# Antibody Fv interface with Natrinema photosystem reaction center subunit H

The target is photosystem reaction center subunit H from Natrinema.

Target sequence: MTTVLASTLSDTPVMGSDGTELGTVHNLTMNVETGELRRVLVTPASDDIRGFDRNDDGKIVVPASRMSDLDDYLIVDLTKRESDA

Starting Fv, numbered sequentially along each chain: VH: DVQLQESGPSLVKPSQTLSLTCSVTGDSMTYNAFSWIRKFPGNRLEYMGFVSYSGRTYYNPSLKSRISITRDTSKNQYYLDLNSVTTEDTATYYCANLANGYWGQGTLVTVSA VL: DIVLTQSPATLSVTPGNSVSLSCRASQSVNEGLHWYQQKSHESPRLLIKYASDLESGIPSRFSGSGSGTDFTLSINSVETEDFGMYFCQQDYGLNTTFGGGTKLEIK

The predicted pose of the binder on its target:
């Protein structure tokens, strides 16, 4: 089991496996009772990025379940299907 | 529509650097990456890597010591450099935008003395 | 590397019959599996994205299914234009790989 400090994720580039760039990690949310990570908030790389949920501050909202890998980049599943709902 | 076209030499000598250009025309897709893929004799496909719209790169670990993928956004061109080639690098080289499934026609490069 | 094993290597079929092509991954790729067709002297053509999402302009006789490690491309009522090579591609993580291909040929 791999663990990382949440602070090391700040400003990490977020992309799909095909190299599509979403932006950079802004923040995370979690369930305070369970410690479960819930959302990754992403500062968009461009105002033109479409097809993703955004919060009131304009950040792209990515469910944590869509994270597939972490190295120099945070890799997320970019499918728009609701198969993980 | 987006069109991708590979260009470069069809014959390269062993130990030299293989250099190819991908020229992209049509609608721009500013958040997508462009990849290089090659197909060996016998139809085996190998992913080589990408360069993203912001210039970030990923290289297949099997090639990482020899490969460079770069771009010139003013010309809408993407470049592959593969150093120290051998006859095992003989293949058809494609550039592609994998997010949308757009591939170039491919260019055959033969590595021979 | 995630290895994709396609079977069979060659599939002979009479036009009008239906076929299924298999792609098996060495580890789970969730739904990150795509299908391509490549005819002689042409570039690959994307048919199915994310296991089952039919690309625009692809005939509805093509369909895909599966998740995790086992994936299937189905062609109902094969037409003469469908003969050629079929490849699967996974994009789980950054190191994309391709299957060895299935050749679909006329019986």
């Amino acid at each position: 089991m791999t663990t990382v400090l949440a602070s090391t994720l700040s400003d990490t580039p977020v992309m799909g496996s095909d190299g599509t760039e979403l932006g950079t990690v802004h923040n995370l949310t979690m369930n305070v009772e369970t410690g479960e990570l819930r959302r990754v908030l992403v500062t968009p790389a461009s105002d033109d990025i479409r097809g993703f949920d955004r919060n009131d501050d304009g950040k792209i909202v990515v469910p944590a379940s869509r994270m597939s890998d972490l190295d120099d980049y945070l890799i997320v599943d970019l499918t728009k299907r609701e198969s993980d709902a | 529509d987006v069109q991708l076209q590979e260009s470069g030499p069809s014959l390269v000598k062993p130990s030299q650097t293989l250099s190819l250009t991908c020229s992209v025309t049509g609608d721009s897709m500013t958040y997508n990456a462009f990849s290089w893929i090659r197909k060996f004799p016998g139809n085996r496909l190998e992913y080589m890597g990408f360069v993203s719209y912001s210039g970030r790169t990923y290289y297949n670990p099997s090639l990482k010591s020899r490969i460079s993928i770069t771009r010139d956004t003013s010309k809408n061109q993407y470049y592959l450099d593969l150093n120290s080639v051998t006859t095992e690098d003989t293949a058809t080289y494609y550039c592609a935008n994998l997010a949308n499934g757009y591939w170039g026609q491919g260019t055959l490069v033969t590595v021979s003395a | 590397d995630i290895v994709l094993t396609q079977s069979p290597a060659t599939l002979s079929v009479t036009p009008g019959n239906s076929v299924s092509l298999s792609c098996r991954a060495s580890q789970s790729v969730n739904e990150g599996l795509h299908w391509y067709q490549q005819k002689s002297h042409e570039s690959p053509r994307l048919l199915i994205k994310y296991a089952s999402d039919l690309e625009s302009g692809i005939p509805s006789r093509f369909s895909g299914s599966g998740s995790g490690t086992d994936f299937t491309l189905s062609i109902n009522s094969v037409e003469t234009e469908d003969f050629g090579m079929y490849f699967c591609q996974q994009d789980y993580g950054l190191n994309t790989t391709f299957g060895g291909g299935t050749k679909l040929e006329i019986k």

None of these binders has been made or assayed, and all structures and binding effects are predictions.

## VL CDR3 and the CDR2 loops

If VH Tyr53Leu + VL Leu94Asp is made, the Fv is predicted to bind worse than its parent, the starting design. In the parent, VH Tyr53 rests against target Glu21, and VL Leu94 lies against target Ser17 and Ile75. The mutant cannot be placed reliably on the target, so its contacts are unknown. A carboxylate beside the nonpolar target Ile75 is a plausible cost, though the lost VH ring may also matter.

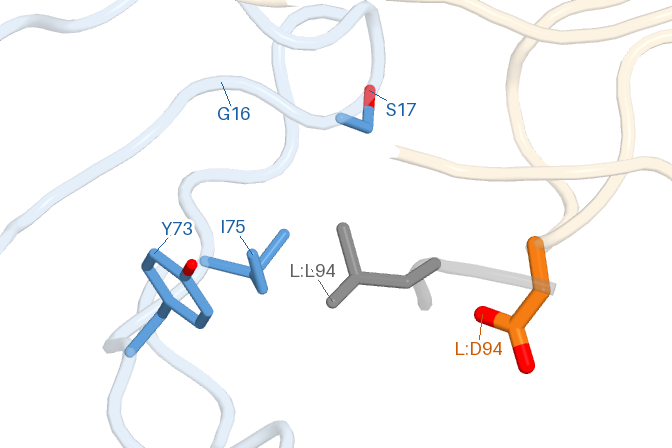
VL Leu94Asp near target Ser17, Tyr73 and Ile75, with the old side chain gray, the new one orange and target residues blue. Only one of the repeated predictions is pictured each time, with dashes for its possible hydrogen bonds; the text follows the consensus of the predictions, so the two can differ.

The design bearing VL Tyr50Ala + VL Gly93Arg is predicted to engage the target far more tightly than the parent does. VL Gly93 only grazes the target, whereas the arginine lies against target Ser68, hydrogen-bonds to its backbone and forms a salt bridge with target Asp69. VL Ala50 gives up most of the tyrosine's contact with target Thr79. Elsewhere, VH Arg56 gains contact with target Met15, and VL Tyr92 with target Asp77. A long cationic side chain reaching an acidic patch is a likely benefit, but neither mutation is tried alone. Both are carried forward in the new parent.

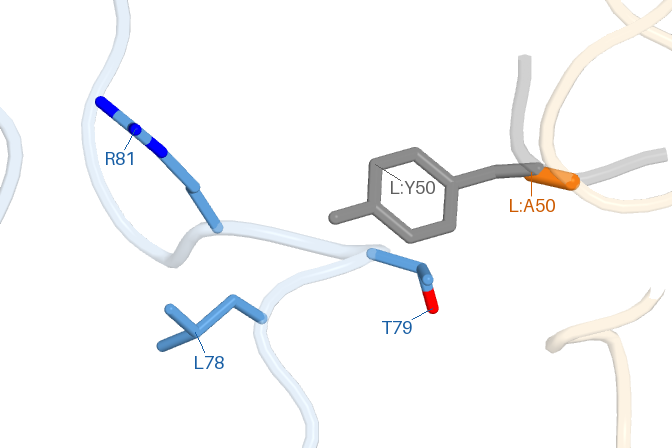
VL Tyr50Ala beside target Leu78, Thr79 and Arg81.

In predicted binding, the VH Tyr31Glu + VH Phe50Tyr design falls far short of the parent. The parent's VH Tyr31, in CDR1, hydrogen-bonds to target Ser46 and Asp48 and touches target Ile49, while VH Phe50, in CDR2, covers target Met15, Asp18 and Gly19. No dependable binding mode emerges for the mutant. The glutamate might be repelled by target Asp48, and the added hydroxyl at VH 50 might be hard to bury.

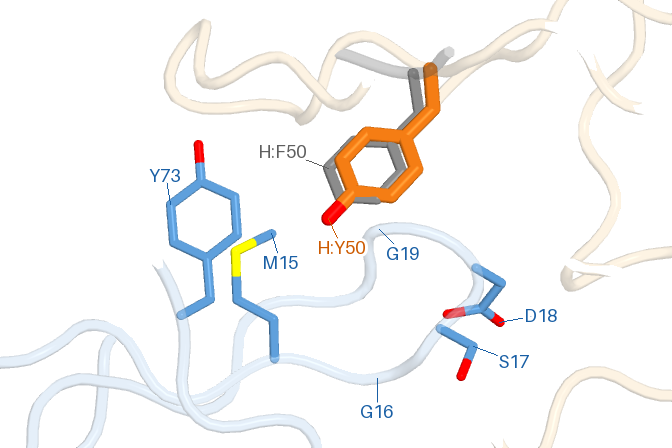
VH Phe50Tyr with target Met15 through Gly19 and Tyr73.

Taken as a pair, VH Ser52Tyr + VL Ala50Asn appears to disfavor binding in the model. VH Ser52 hydrogen-bonds to target Glu21. The tyrosine bonds instead to the backbone of target Gly19 and leans on target Thr20, Glu21 and Tyr73. VL Asn50, like the alanine, hardly reaches target Thr79. New contacts include a salt bridge from VH Lys64 to target Asp72, but VH Ala33 and Phe50 lose target Gly19, and VH Arg56 loses target Met15. The bulky ring may shift VH away from a closer fit.

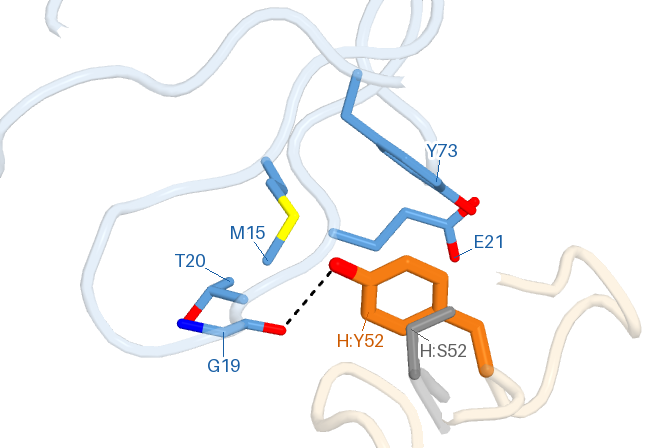
VH Ser52Tyr among target Gly19, Thr20, Glu21 and Tyr73.

## VH position 50 and its neighbors

Under VH Phe50His + VL Leu94Trp, the interface is expected to become much weaker. In the parent, VH Phe50 and VL Leu94 together cover much of the target's Met15 to Gly19 stretch, and the leucine also meets target Ile75. The mutant's placement is too uncertain to show contacts. Histidine is more polar than phenylalanine and tryptophan much larger than leucine, so either could disturb this fit.

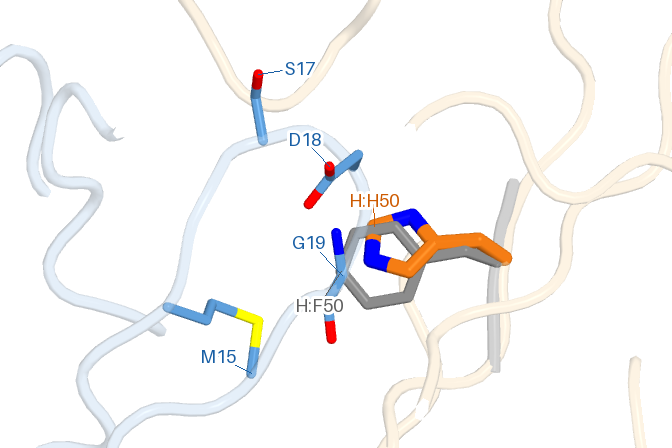
VH Phe50His overlaid on the parent's pose, with target Met15, Ser17, Asp18 and Gly19.

If VH Ser52Gly + VH Thr57Asn is made, the Fv is predicted to bind worse. Glycine lacks the hydroxyl that bonds to target Glu21 and keeps only a marginal contact there. VH Arg56 also loses its contact with target Met15. VH Asn57 retains the threonine's backbone hydrogen bond to target Tyr73, which makes the missing serine the likelier cause.

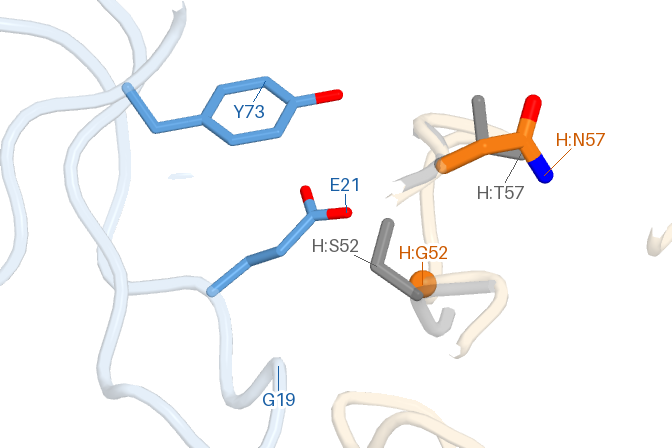
VH Ser52Gly + VH Thr57Asn with target Gly19, Glu21 and Tyr73.

The design bearing VH Phe50Tyr + VH Tyr53Trp is computed to hold the target far less tightly than the parent does. VH Tyr50 covers target Met15, Asp18 and Gly19, just as the phenylalanine does. VH Trp53 brushes target Glu21, as the tyrosine does, and also skims target Ala45. These contacts do not explain the loss. Both designs containing VH Phe50Tyr fare very poorly, which casts suspicion on the hydroxyl without isolating it.

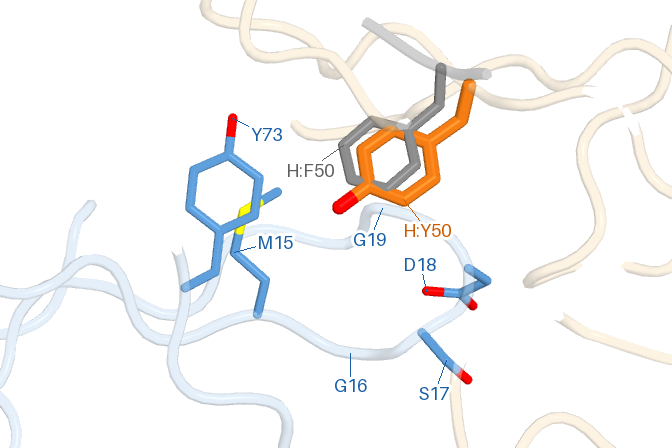
VH Phe50Tyr beside target Met15, Asp18, Gly19 and Tyr73.

The VH Phe50Leu + VL Asp91Asn design's predicted binding roughly parallels the parent's. The smaller VH Leu50 gives up the ring's packing and keeps only a faint contact with target Gly19. VL Asn91 removes a negative charge close to target Asp18 and retains the backbone hydrogen bond to target Ser17. Its side chain also bonds to that serine's backbone and lies against both residues, while VL Leu94 gains target Met15. A gain in VL may therefore offset a loss in VH. Neither mutation is kept.

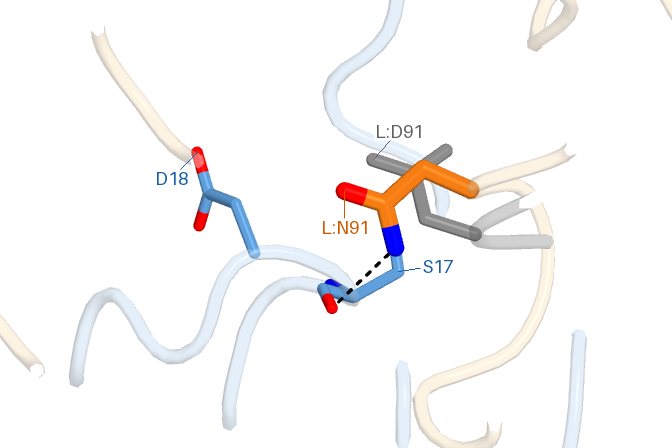
VL Asp91Asn next to target Ser17 and Asp18.

## The CDR3 loops at target Ser17 and Asp18

Taken together, VL Tyr92Phe + VL Leu94His appears to reduce predicted binding. VL Phe92 preserves the tyrosine's backbone hydrogen bond to target Ser68 and its contacts with target Ser68 and Asp77. VL His94 still meets target Ser17 and Ile75 and adds a hydrogen bond to the serine's backbone. That bond may not repay the cost of setting a polar ring against an isoleucine. VL Glu31 also comes near target Asp77, a possible source of repulsion.

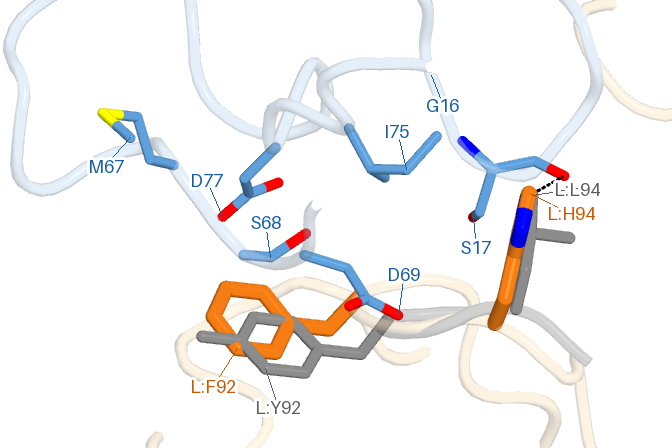
VL Tyr92Phe + VL Leu94His with target Ser17, Ser68, Ile75 and Asp77.

Under VH Ala99Asn + VL Ala50Leu, the modelled interface becomes weaker. Both alanines make only glancing contact in the parent. VH Asn99, in CDR3, now hydrogen-bonds to target Asp18, and VL Leu50 settles against target Thr79, but VH Arg56 loses target Met15. The local gains leave the decline unexplained, and they show that added contacts need not improve a design.

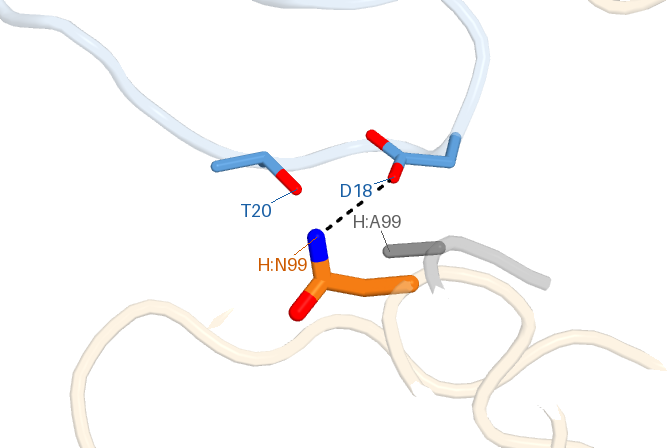
VH Ala99Asn near target Asp18 and Thr20.

## VH CDR2 around target Glu21

If VH Ser54His + VH Arg56Tyr is made, the Fv is predicted to bind better. VH His54 keeps the serine's hydrogen bond to target Glu21 and adds both a backbone bond and packing there. VH Tyr56 gives up the arginine's salt bridge to that glutamate but lies against it, while still covering target Pro13, Met15 and Tyr73. Backbone hydrogen bonds also appear from VH Tyr53 to target Glu21 and from VH Ala99 to target Asp18. An aromatic ring plausibly suits the largely nonpolar patch, with hydrogen bonds satisfying the glutamate. Both mutations pass into the new parent.

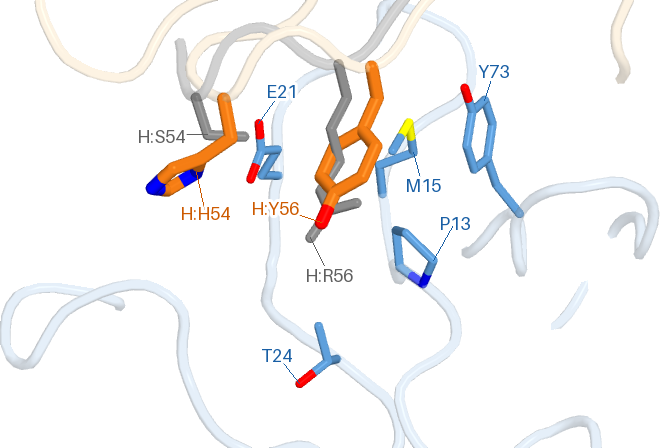
VH Ser54His + VH Arg56Tyr with target Pro13, Met15, Glu21 and Tyr73.

The design bearing VH Phe50Leu + VH Tyr56Lys is expected to engage the target far less tightly than this parent does. Both original rings touch target Met15, and between them they span the surface from target Pro13 to Glu21. Without them, the model finds no convincing arrangement. Positive charge alone is an unlikely cause, since earlier parents carry arginine at VH 56, and VH Leu50 is tolerated alongside VL Asn91. Losing both flat packing surfaces at once may be the difficulty.

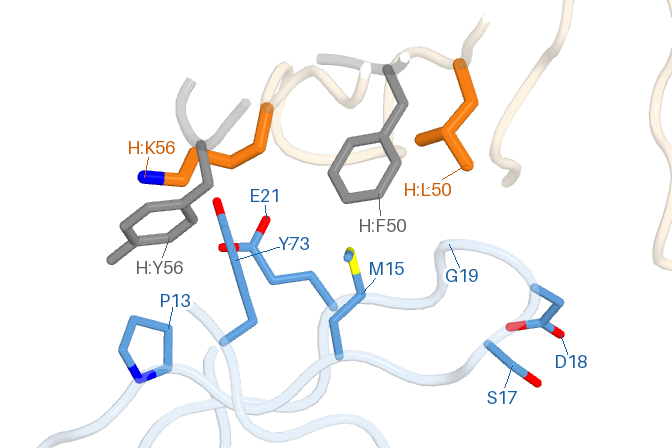
VH Phe50Leu + VH Tyr56Lys among target Pro13, Met15, Asp18, Gly19, Glu21 and Tyr73.

## VL CDR3 around target Ser17 and Ile75

The VH Ser35Gly + VL Leu94Tyr design greatly underperforms the parent in computed binding. VH Ser35, in CDR1, only skims target Asp18, whereas VL Leu94 sits against target Ser17 and Ile75. The mutant yields no trustworthy complex to compare. Crowding at VL 94 would agree with the tryptophan design, although the glycine could also loosen the VH structure.

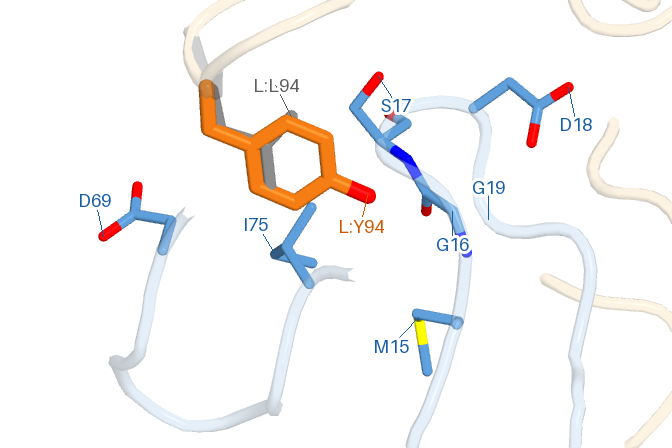
VL Leu94Tyr overlaid on the parent's pose, with target Met15 through Gly19, Asp69 and Ile75.

Taken as a pair, VL Asp91Arg + VL Thr96Ile appears to favor binding in the model. VL Thr96 scarcely reaches target Ser17, but the isoleucine fits against both target Ser17 and Asp18. VL Arg91 keeps the backbone hydrogen bond to target Ser17 and shows no salt bridge. VH Leu98 gains packing against target Asp18, and VL Arg93 against target Asp69. Fuller packing and the removal of a negative charge near an acidic loop may both contribute. This design becomes the parent.

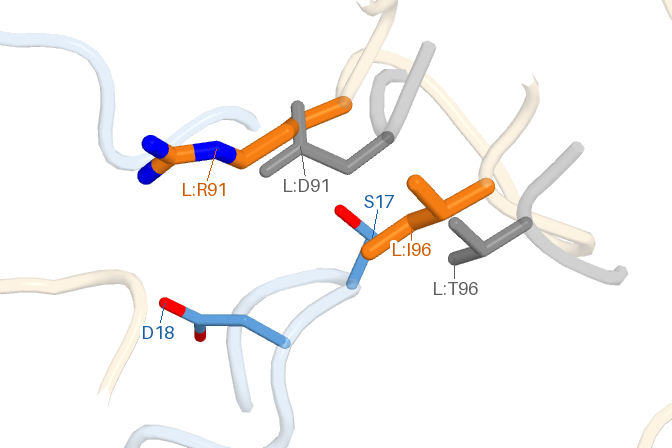
VL Asp91Arg + VL Thr96Ile beside target Ser17 and Asp18.

Under VH Tyr58His + VL Leu94Pro, the interface is predicted to become neither appreciably stronger nor weaker. Neither residue at VH 58 makes lasting contact with the target. VL Pro94 meets target Ser17 and Ile75 as the leucine does, suggesting that another compact nonpolar residue can serve here. The parent is retained.

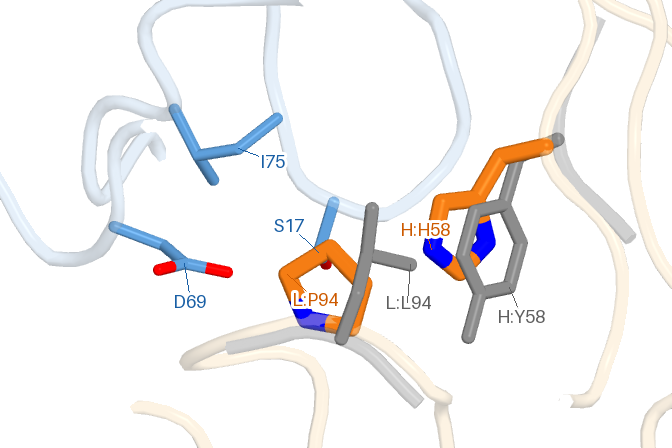
VH Tyr58His + VL Leu94Pro with target Ser17, Asp69 and Ile75.

## The whole interface

The best design carries VH Ser54His + VH Arg56Tyr + VL Tyr50Ala + VL Asp91Arg + VL Gly93Arg + VL Thr96Ile. It is predicted to bind far better than the starting Fv, with moderate confidence in the modelled interface.

Final sequence: VH: DVQLQESGPSLVKPSQTLSLTCSVTGDSMTYNAFSWIRKFPGNRLEYMGFVSYHGYTYYNPSLKSRISITRDTSKNQYYLDLNSVTTEDTATYYCANLANGYWGQGTLVTVSA VL: DIVLTQSPATLSVTPGNSVSLSCRASQSVNEGLHWYQQKSHESPRLLIKAASDLESGIPSRFSGSGSGTDFTLSINSVETEDFGMYFCQQRYRLNITFGGGTKLEIK

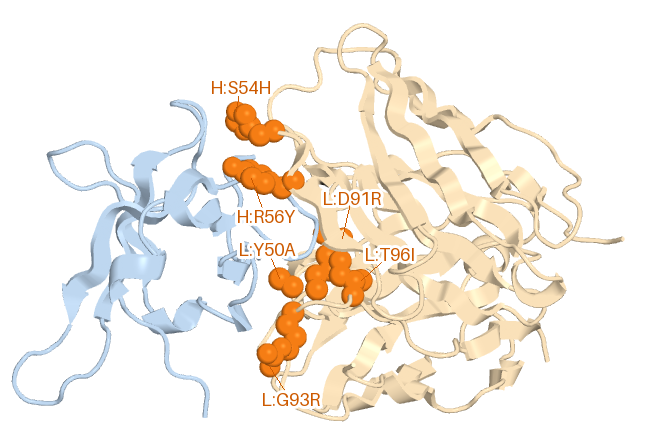
The whole final complex, with the target pale blue, the Fv pale orange and side chains that differ from the start as orange spheres.

The predictions favor a binder that encloses the target's Met15 to Glu21 stretch with both chains. Because mutations come in pairs, the preferences at single positions are inferences.

In VH, the predictions favor phenylalanine at 50 over target Met15 to Gly19, and tyrosine at 56 against target Pro13, Met15 and Tyr73. Target Glu21 is best served by hydrogen-bond donors, a small serine at VH 52 and histidine at VH 54, and does not seem to need a salt bridge.

In VL, they favor a non-acidic residue at 91, isoleucine at 96 against target Ser17 and Asp18, and leucine or proline at 94 against target Ser17 and Ile75. Arginine suits VL 93 beside target Asp69, although the final model shows packing there rather than the earlier salt bridge. Alanine is enough at VL 50.

The predictions argue against polar rings at VH 50, glycine or a bulky ring at VH 52, and charged or aromatic residues at VL 94. They also discourage removing the rings at VH 50 and 56 together, and placing acidic side chains near the target's aspartates.